# Nanobody mutations at an S-adenosylmethionine decarboxylase interface

The target is S-adenosylmethionine decarboxylase from Micromonosporaceae, possibly a single domain of it.

Target sequence: MTTTTQHPGPGAEPDGRGVDGFGMELLLDLSGCNPDVITSAALLKAWTVTLADAIGMTRWGEPTIAHFGEGDLYGWTVIQLITTSNINVHAVEATGDAYINVFSCRGFDPDAATALSVEFFGATAHHARVIQRRSPGKES

Starting nanobody, numbered sequentially rather than by an antibody scheme: QVQLQESGGGLVQAGGSLRLSCAASGNISSFNFVGWYRQAPGKEREFVAGIFNPFTVYADSVKGRFTISRDNAKNTVYLQMNSLKPEDTAVYYCAARGKGTSSNYWGQGTQVTVSS

Predicted structure:
């Protein structure tokens, strides 16, 4: 688990170190998820609302929600735009896994996002990675 | 060891109201999720409403008509169901989940029948 520049909520500015890149992305993989959660479009949508609020992000419109895939890939995908980029999940019903990414051009607390998501999904294990996003040629 | 017992179901005409209660034997305030699911005959159990502290969550089909609440002192979760429709007919189950678990505690269910 990696901690980056913290964004303390709506209306707060990142400090000057927030310009080290365009933004940050949390890649969060969950296993052992509660089947009554990952088979519910309503709860997965609610997770995007709950997470956006918890990390101080504002949703842009309603999420795209689709139930698709074949065999061991079948499950819900939810894509929620936020004003600073997006929150996504694909849940795999056959395995109980969920694959999440949170990409934002504003800083957010990735530990808080991870803890909330693990708790919401009832996951028994997780991997979290935080990546700084920067277009090529912008390093100093 | 948590036991959940629903009550308040029954027969009601379309447009009517019912209030469901779920009494818990354990400390309900210690759960990260408490809520309601329902199952109509021949269908899968589906989420209705829940509290994932501090957030309240509703399925789209019940938003604006149903209200979930809890009373920690009475160790009870409520579902106020207004403007009931025949498609709300189902067995309603109370559910709760503790920190770090991948499964719910479930009540026995209470039948709600909405006649046209």

Every structure and binding effect described here is computed, not measured.

## CDR2 and CDR3 around the target's E119 and F120

Round 1 changes F to L at position 52, in CDR2, where the ring rests against the target's helical residues T50, E119 and F120. The mutation is predicted to be harmless, and the starting design remains the current lead. L52 keeps E119 and F120 but loses T50, while the binder's F55 reaches the target's L116. Leucine seems to supply enough nonpolar surface here.

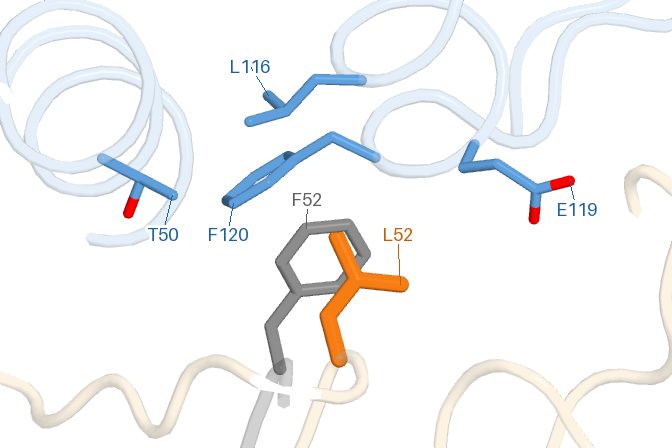
F to L at position 52, with the old side chain in gray, the new one in orange and the target's T50, L116, E119 and F120 in blue. In every panel, a dashed line is a polar contact in that particular model; the text goes by what most predictions agree on, which may be fewer bonds.

Round 2 changes G to L at position 98, a CDR3 residue with no consistent target contact. The modelled interaction gets stronger, and this variant becomes the current lead. L98 only grazes the target's E119, but the binder's R97 and S102 gain hydrogen bonds to the target backbone at E119 and G122, respectively. The benefit may be indirect, since replacing a flexible glycine can restrict a loop's shape.

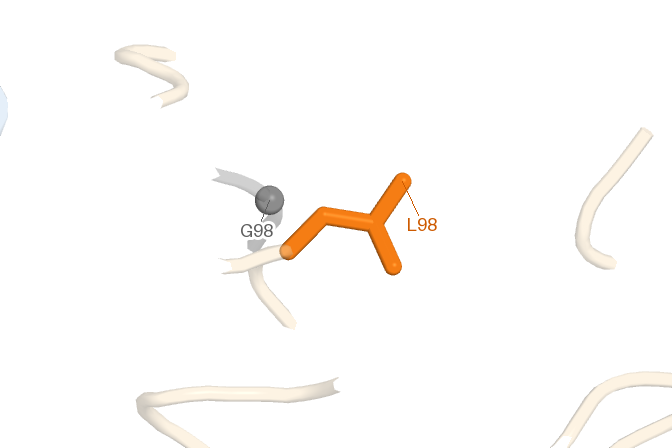
G to L at position 98, with no target residue near enough to be drawn.

Round 3 changes F to G at position 52, whose ring lies against the target's T50 and F120 in the current lead. This is predicted to impair binding and is dropped. G52 merely brushes E119, and the binder's F55 takes up contact with E119 and F120. The binder's Y37 and S102 lose their hydrogen bonds to the target backbone. Neighboring residues apparently cannot make up for the missing side chain.

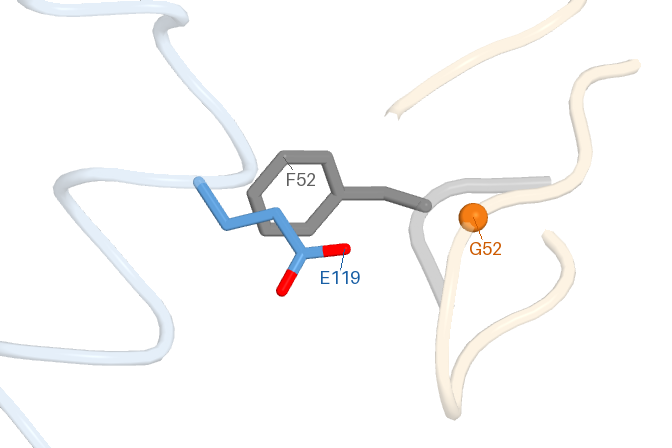
F to G at position 52 near the target's E119, with the old binder overlaid on the new pose.

Round 4 changes R to L at position 97, in CDR3, where arginine hydrogen-bonds to the backbone of the target's E119 and F120. The variant is expected to be a much weaker binder and is discarded. The nanobody adopts a different pose, with L97 against the target's L43. Leucine's side chain cannot donate hydrogen bonds, which suggests that a long polar group here helps set the binding orientation.

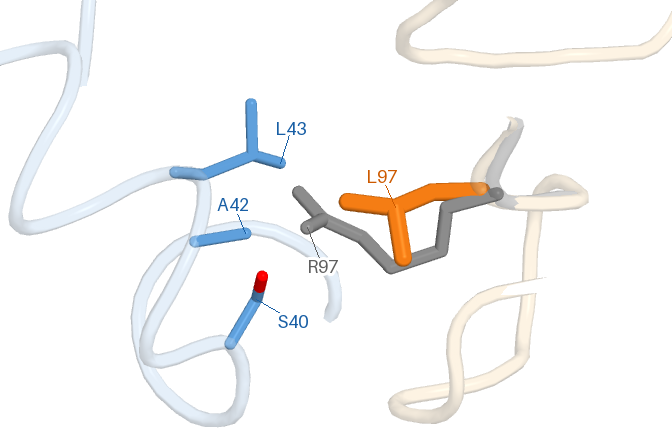
R to L at position 97 near the target's S40, A42 and L43, with the old binder overlaid on the new pose.

## CDR2 along the target's helices, and CDR1

Round 5 changes V to L at position 57, in CDR2, where valine contacts the target's A42 and A46. The mutation is predicted to be helpful and joins L98 in the current lead. L57 keeps A46 and trades A42 for F120, while the binder's F52 adds contact with L116 and E119. The longer side chain probably fills the nonpolar space between A46 and F120 more completely.

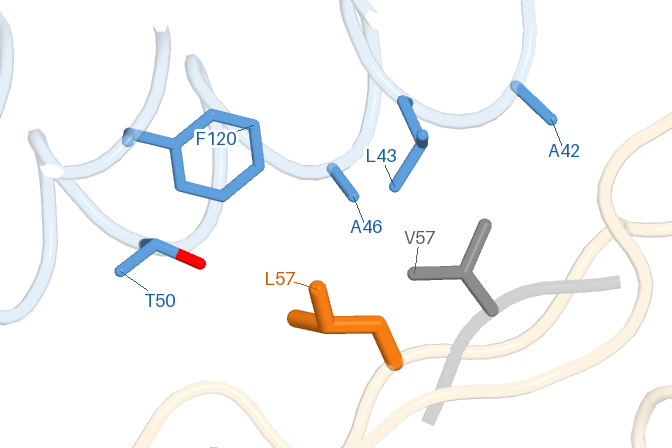
V to L at position 57, with the target's A42, L43, A46, T50 and F120.

Round 6 changes F to T at position 55, a CDR2 ring lying over the target's T50 and D53. The variant is about level with the current lead by the score and is not adopted. T55 retains only a faint contact with T50, so the ring seems to contribute little.

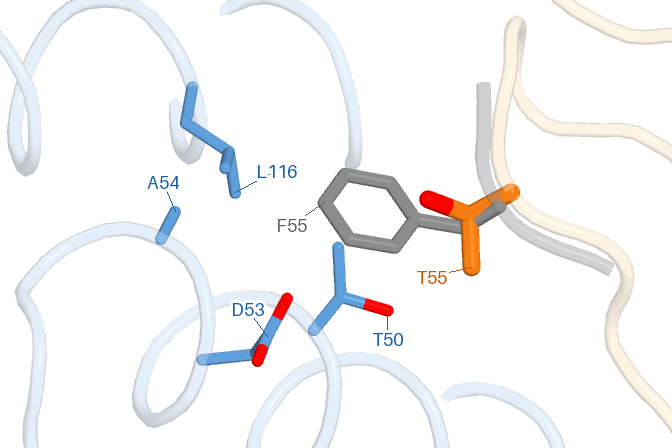
F to T at position 55, with the target's T50, D53, A54 and L116.

Round 7 combines N to S at position 32, in CDR1, with F to Y at position 55. N32 sits against the target's E119 and hydrogen-bonds to its side chain and backbone, while F55 covers T50 and D53. The pair is predicted to improve binding, and both mutations enter the current lead. S32 keeps the contact and side-chain bond with E119 but gives up the backbone bond. Y55 preserves the ring contacts and adds a hydrogen bond to D53. Hydroxyl groups suit these acidic partners, but neither mutation can be credited individually.

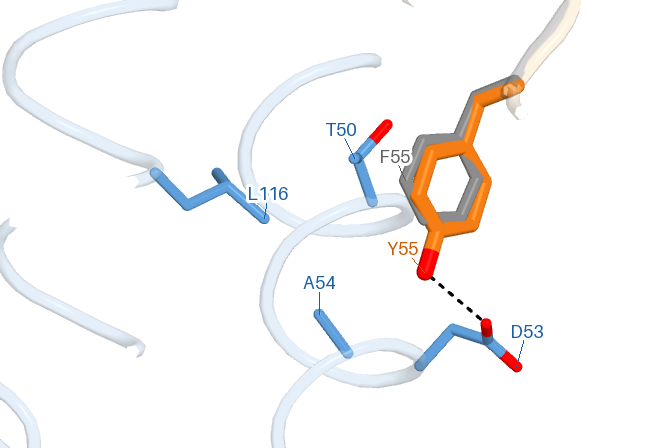
F to Y at position 55, with the target's T50, D53, A54 and L116.

Round 8 changes F to V at position 52, which now touches the target's T50, L116, E119 and F120. The modelled interaction gets much weaker, and F52 stays. V52 reaches only F120. The binder's S32 loses its hydrogen bond to E119, and its Y37 loses contact with the target's D36, although Y55 and R97 find additional contacts. Valine is probably too short to span this patch. The contacts do not explain why the penalty exceeds that of glycine, which was tested in an earlier lead.

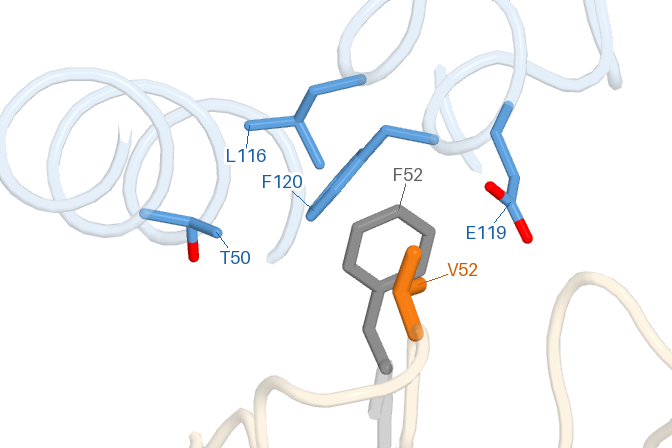
F to V at position 52, with the target's T50, L116, E119 and F120.

## CDR3 and CDR2 beside the target's acidic residues

Round 9 changes G to N at position 100, in CDR3, whose backbone hydrogen-bonds to the target's E119. Predicted binding is essentially unchanged, and the current lead keeps G100. N100 makes the same bond, presumably because a backbone interaction needs no particular side chain.

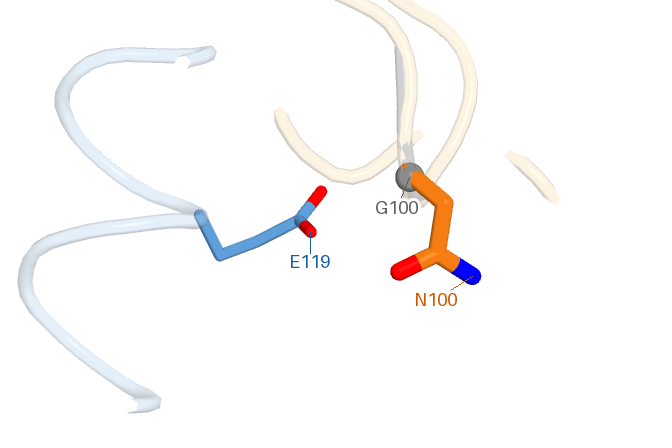
G to N at position 100, with the target's E119.

Round 10 combines R to K at position 97 with N to Y at position 104, both in CDR3. R97 bonds to the backbone of the target's E119 and F120 and touches G122, while N104 hydrogen-bonds to N34 and D36. Together the mutations are predicted to be harmless, but neither is carried forward. K97 contacts E119 and G122 and forms a salt bridge with E119 in place of the backbone bonds. Y104 leans on D36 without the former hydrogen bonds, and the binder's S102 bonds to the target backbone at G32 and G122. Lysine may preserve a polar anchor that leucine cannot, though opposing effects of the two mutations could also cancel.

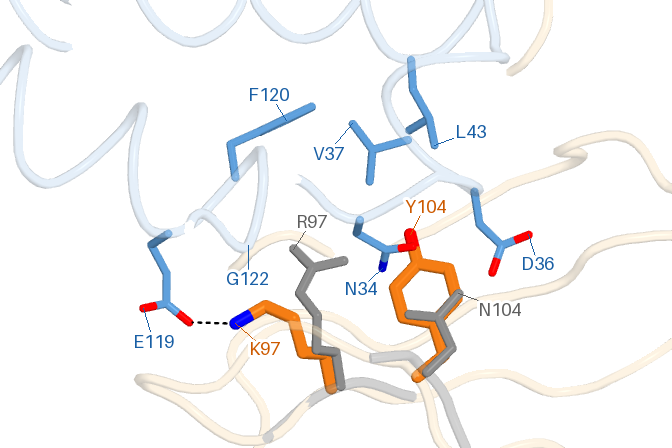
R to K at position 97 and N to Y at position 104, with the target's N34, D36, V37, L43, E119, F120 and G122.

Round 11 changes Y to V at position 55, where tyrosine covers the target's T50 and D53 and hydrogen-bonds to D53. The modelled interaction holds about steady, and Y55 is retained. V55 has only a glancing contact with T50. As in round 6, the ring appears dispensable, and the bond to D53 is a doubtful explanation for the gain in round 7.

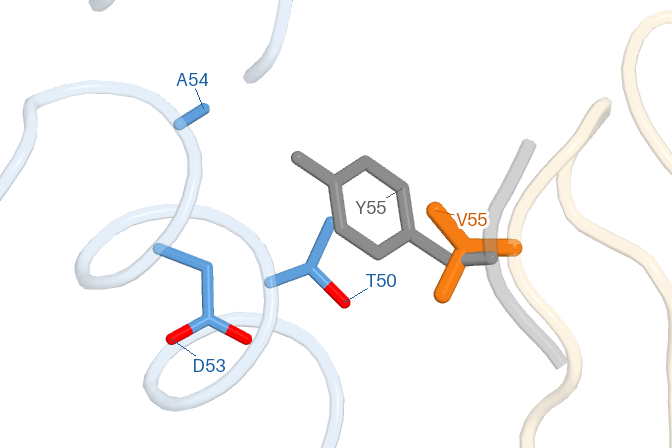
Y to V at position 55, with the target's T50, D53 and A54.

Round 12 combines F to I at position 52 with A to L at position 59, both in CDR2. F52 spans the target's T50, L116, E119 and F120, while A59 skims A42. The variant is inferior by the score and is set aside. I52 keeps only E119 and F120, and L59 still just skims A42. The binder's S32 and Y37 lose the same contacts as in round 8. That resemblance points to position 52, where the branching near the backbone in valine and isoleucine may fit less well than leucine's shape, but an effect of L59 cannot be excluded.

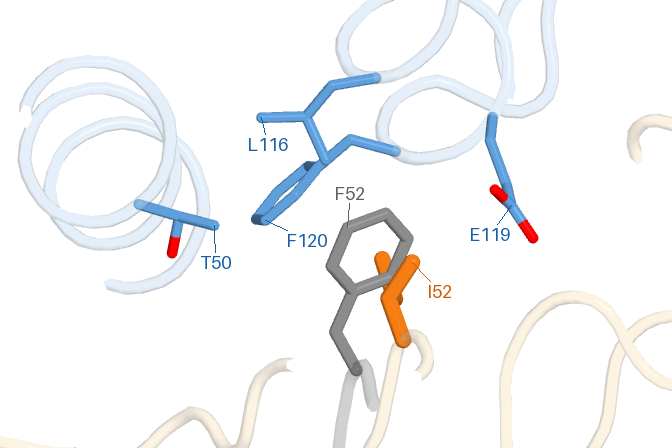
F to I at position 52, with the target's T50, L116, E119 and F120.

## CDR3 and CDR1 near the target's N34 and G122 loops

Round 13 changes N to T at position 104, which hydrogen-bonds to the target's N34 and D36. The mutation is predicted to be neutral and is not kept. T104 bonds to the same residues, although the binder's Y37 no longer presses against D36. A hydroxyl appears able to stand in for the amide.

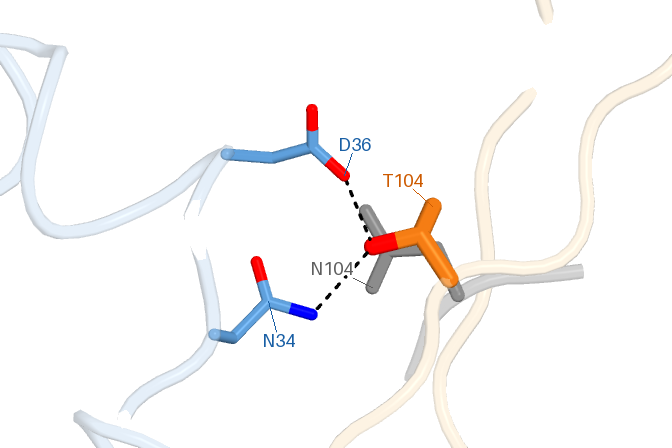
N to T at position 104, with the target's N34 and D36.

Round 14 combines S to Y at position 32 with S to N at position 103, in CDR3. S32 touches and hydrogen-bonds to the target's E119, while S103 lies at the edge of N34. The pair is predicted to be harmful, so both serines stay. Y32 still touches E119 but bonds to its backbone instead, and N103 lightly contacts the target's N34 and P35. The binder's R97 and G100 both lose their hydrogen bonds to E119. The bulky tyrosine may disturb this polar cluster, although its effect is not separated from that of N103.

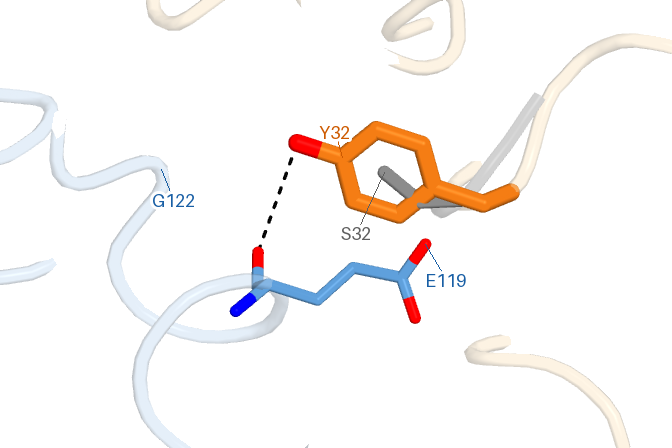
S to Y at position 32, with the target's E119 and G122.

Round 15 changes S to T at position 102, in CDR3, where serine touches the target's G122 and bonds through its own backbone to N34. The variant is expected to bind about as well as the current lead, which stays in place. T102 keeps these interactions and adds contact with N34 and a hydrogen bond to the G122 backbone. The contacts do not explain why these additions bring no clear gain.

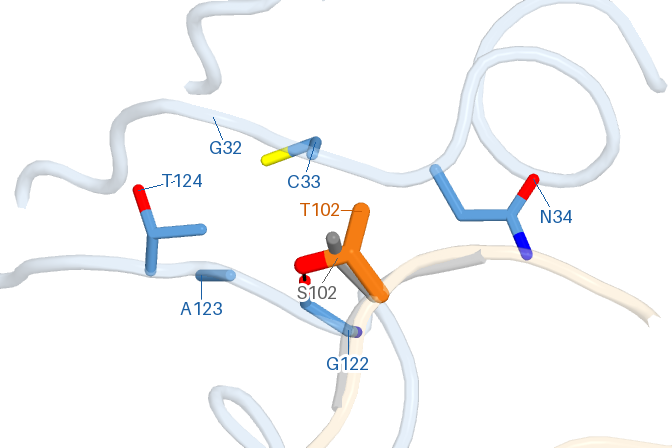
S to T at position 102, with the target's G32, C33, N34, G122, A123 and T124.

## What the target favors

The best design overall is the lead from round 7, which differs from the start by S32, Y55, L57 and L98. It is expected to be a much stronger binder than the starting nanobody, and its interface is modelled with confidence.

Final nanobody: QVQLQESGGGLVQAGGSLRLSCAASGNISSFSFVGWYRQAPGKEREFVAGIFNPYTLYADSVKGRFTISRDNAKNTVYLQMNSLKPEDTAVYYCAARLKGTSSNYWGQGTQVTVSS

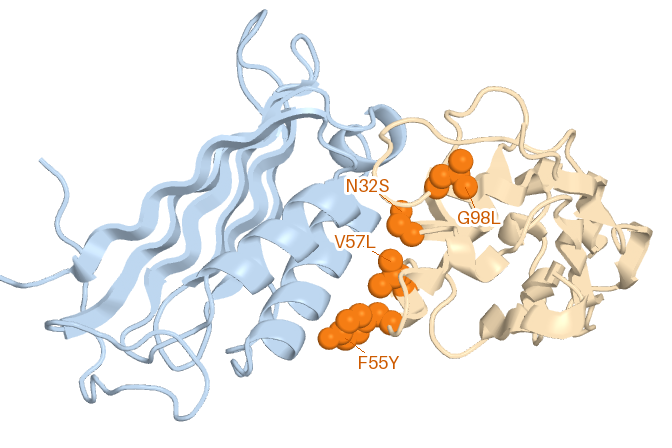
The final complex, with the target in pale blue, the binder in pale orange and the side chains that differ from the start as orange spheres.

The predictions favor nonpolar CDR2 side chains against the target's helices. Binder position 52 suits phenylalanine across T50, L116, E119 and F120, with leucine tolerated in the starting design. Position 57 suits leucine, which reaches both A46 and F120. Leucine is also preferred to glycine at position 98, despite little direct contact.

Around the target's E119, the predictions favor a long, positively charged side chain at binder position 97 and, less certainly, a small polar one at position 32. Positions 55, 100, 102 and 104 tolerate the substitutions tried. The binder's framework completes the modelled interface, with Y37, R45 and W106 at the target's D36, F47 at L43 and D60 at K45, though these positions are untested.

The changes predicted to impair binding, and so to be avoided, are glycine or valine at position 52 and leucine at position 97. Isoleucine at 52 and tyrosine at 32 also warrant caution, although each is tested only alongside a second mutation.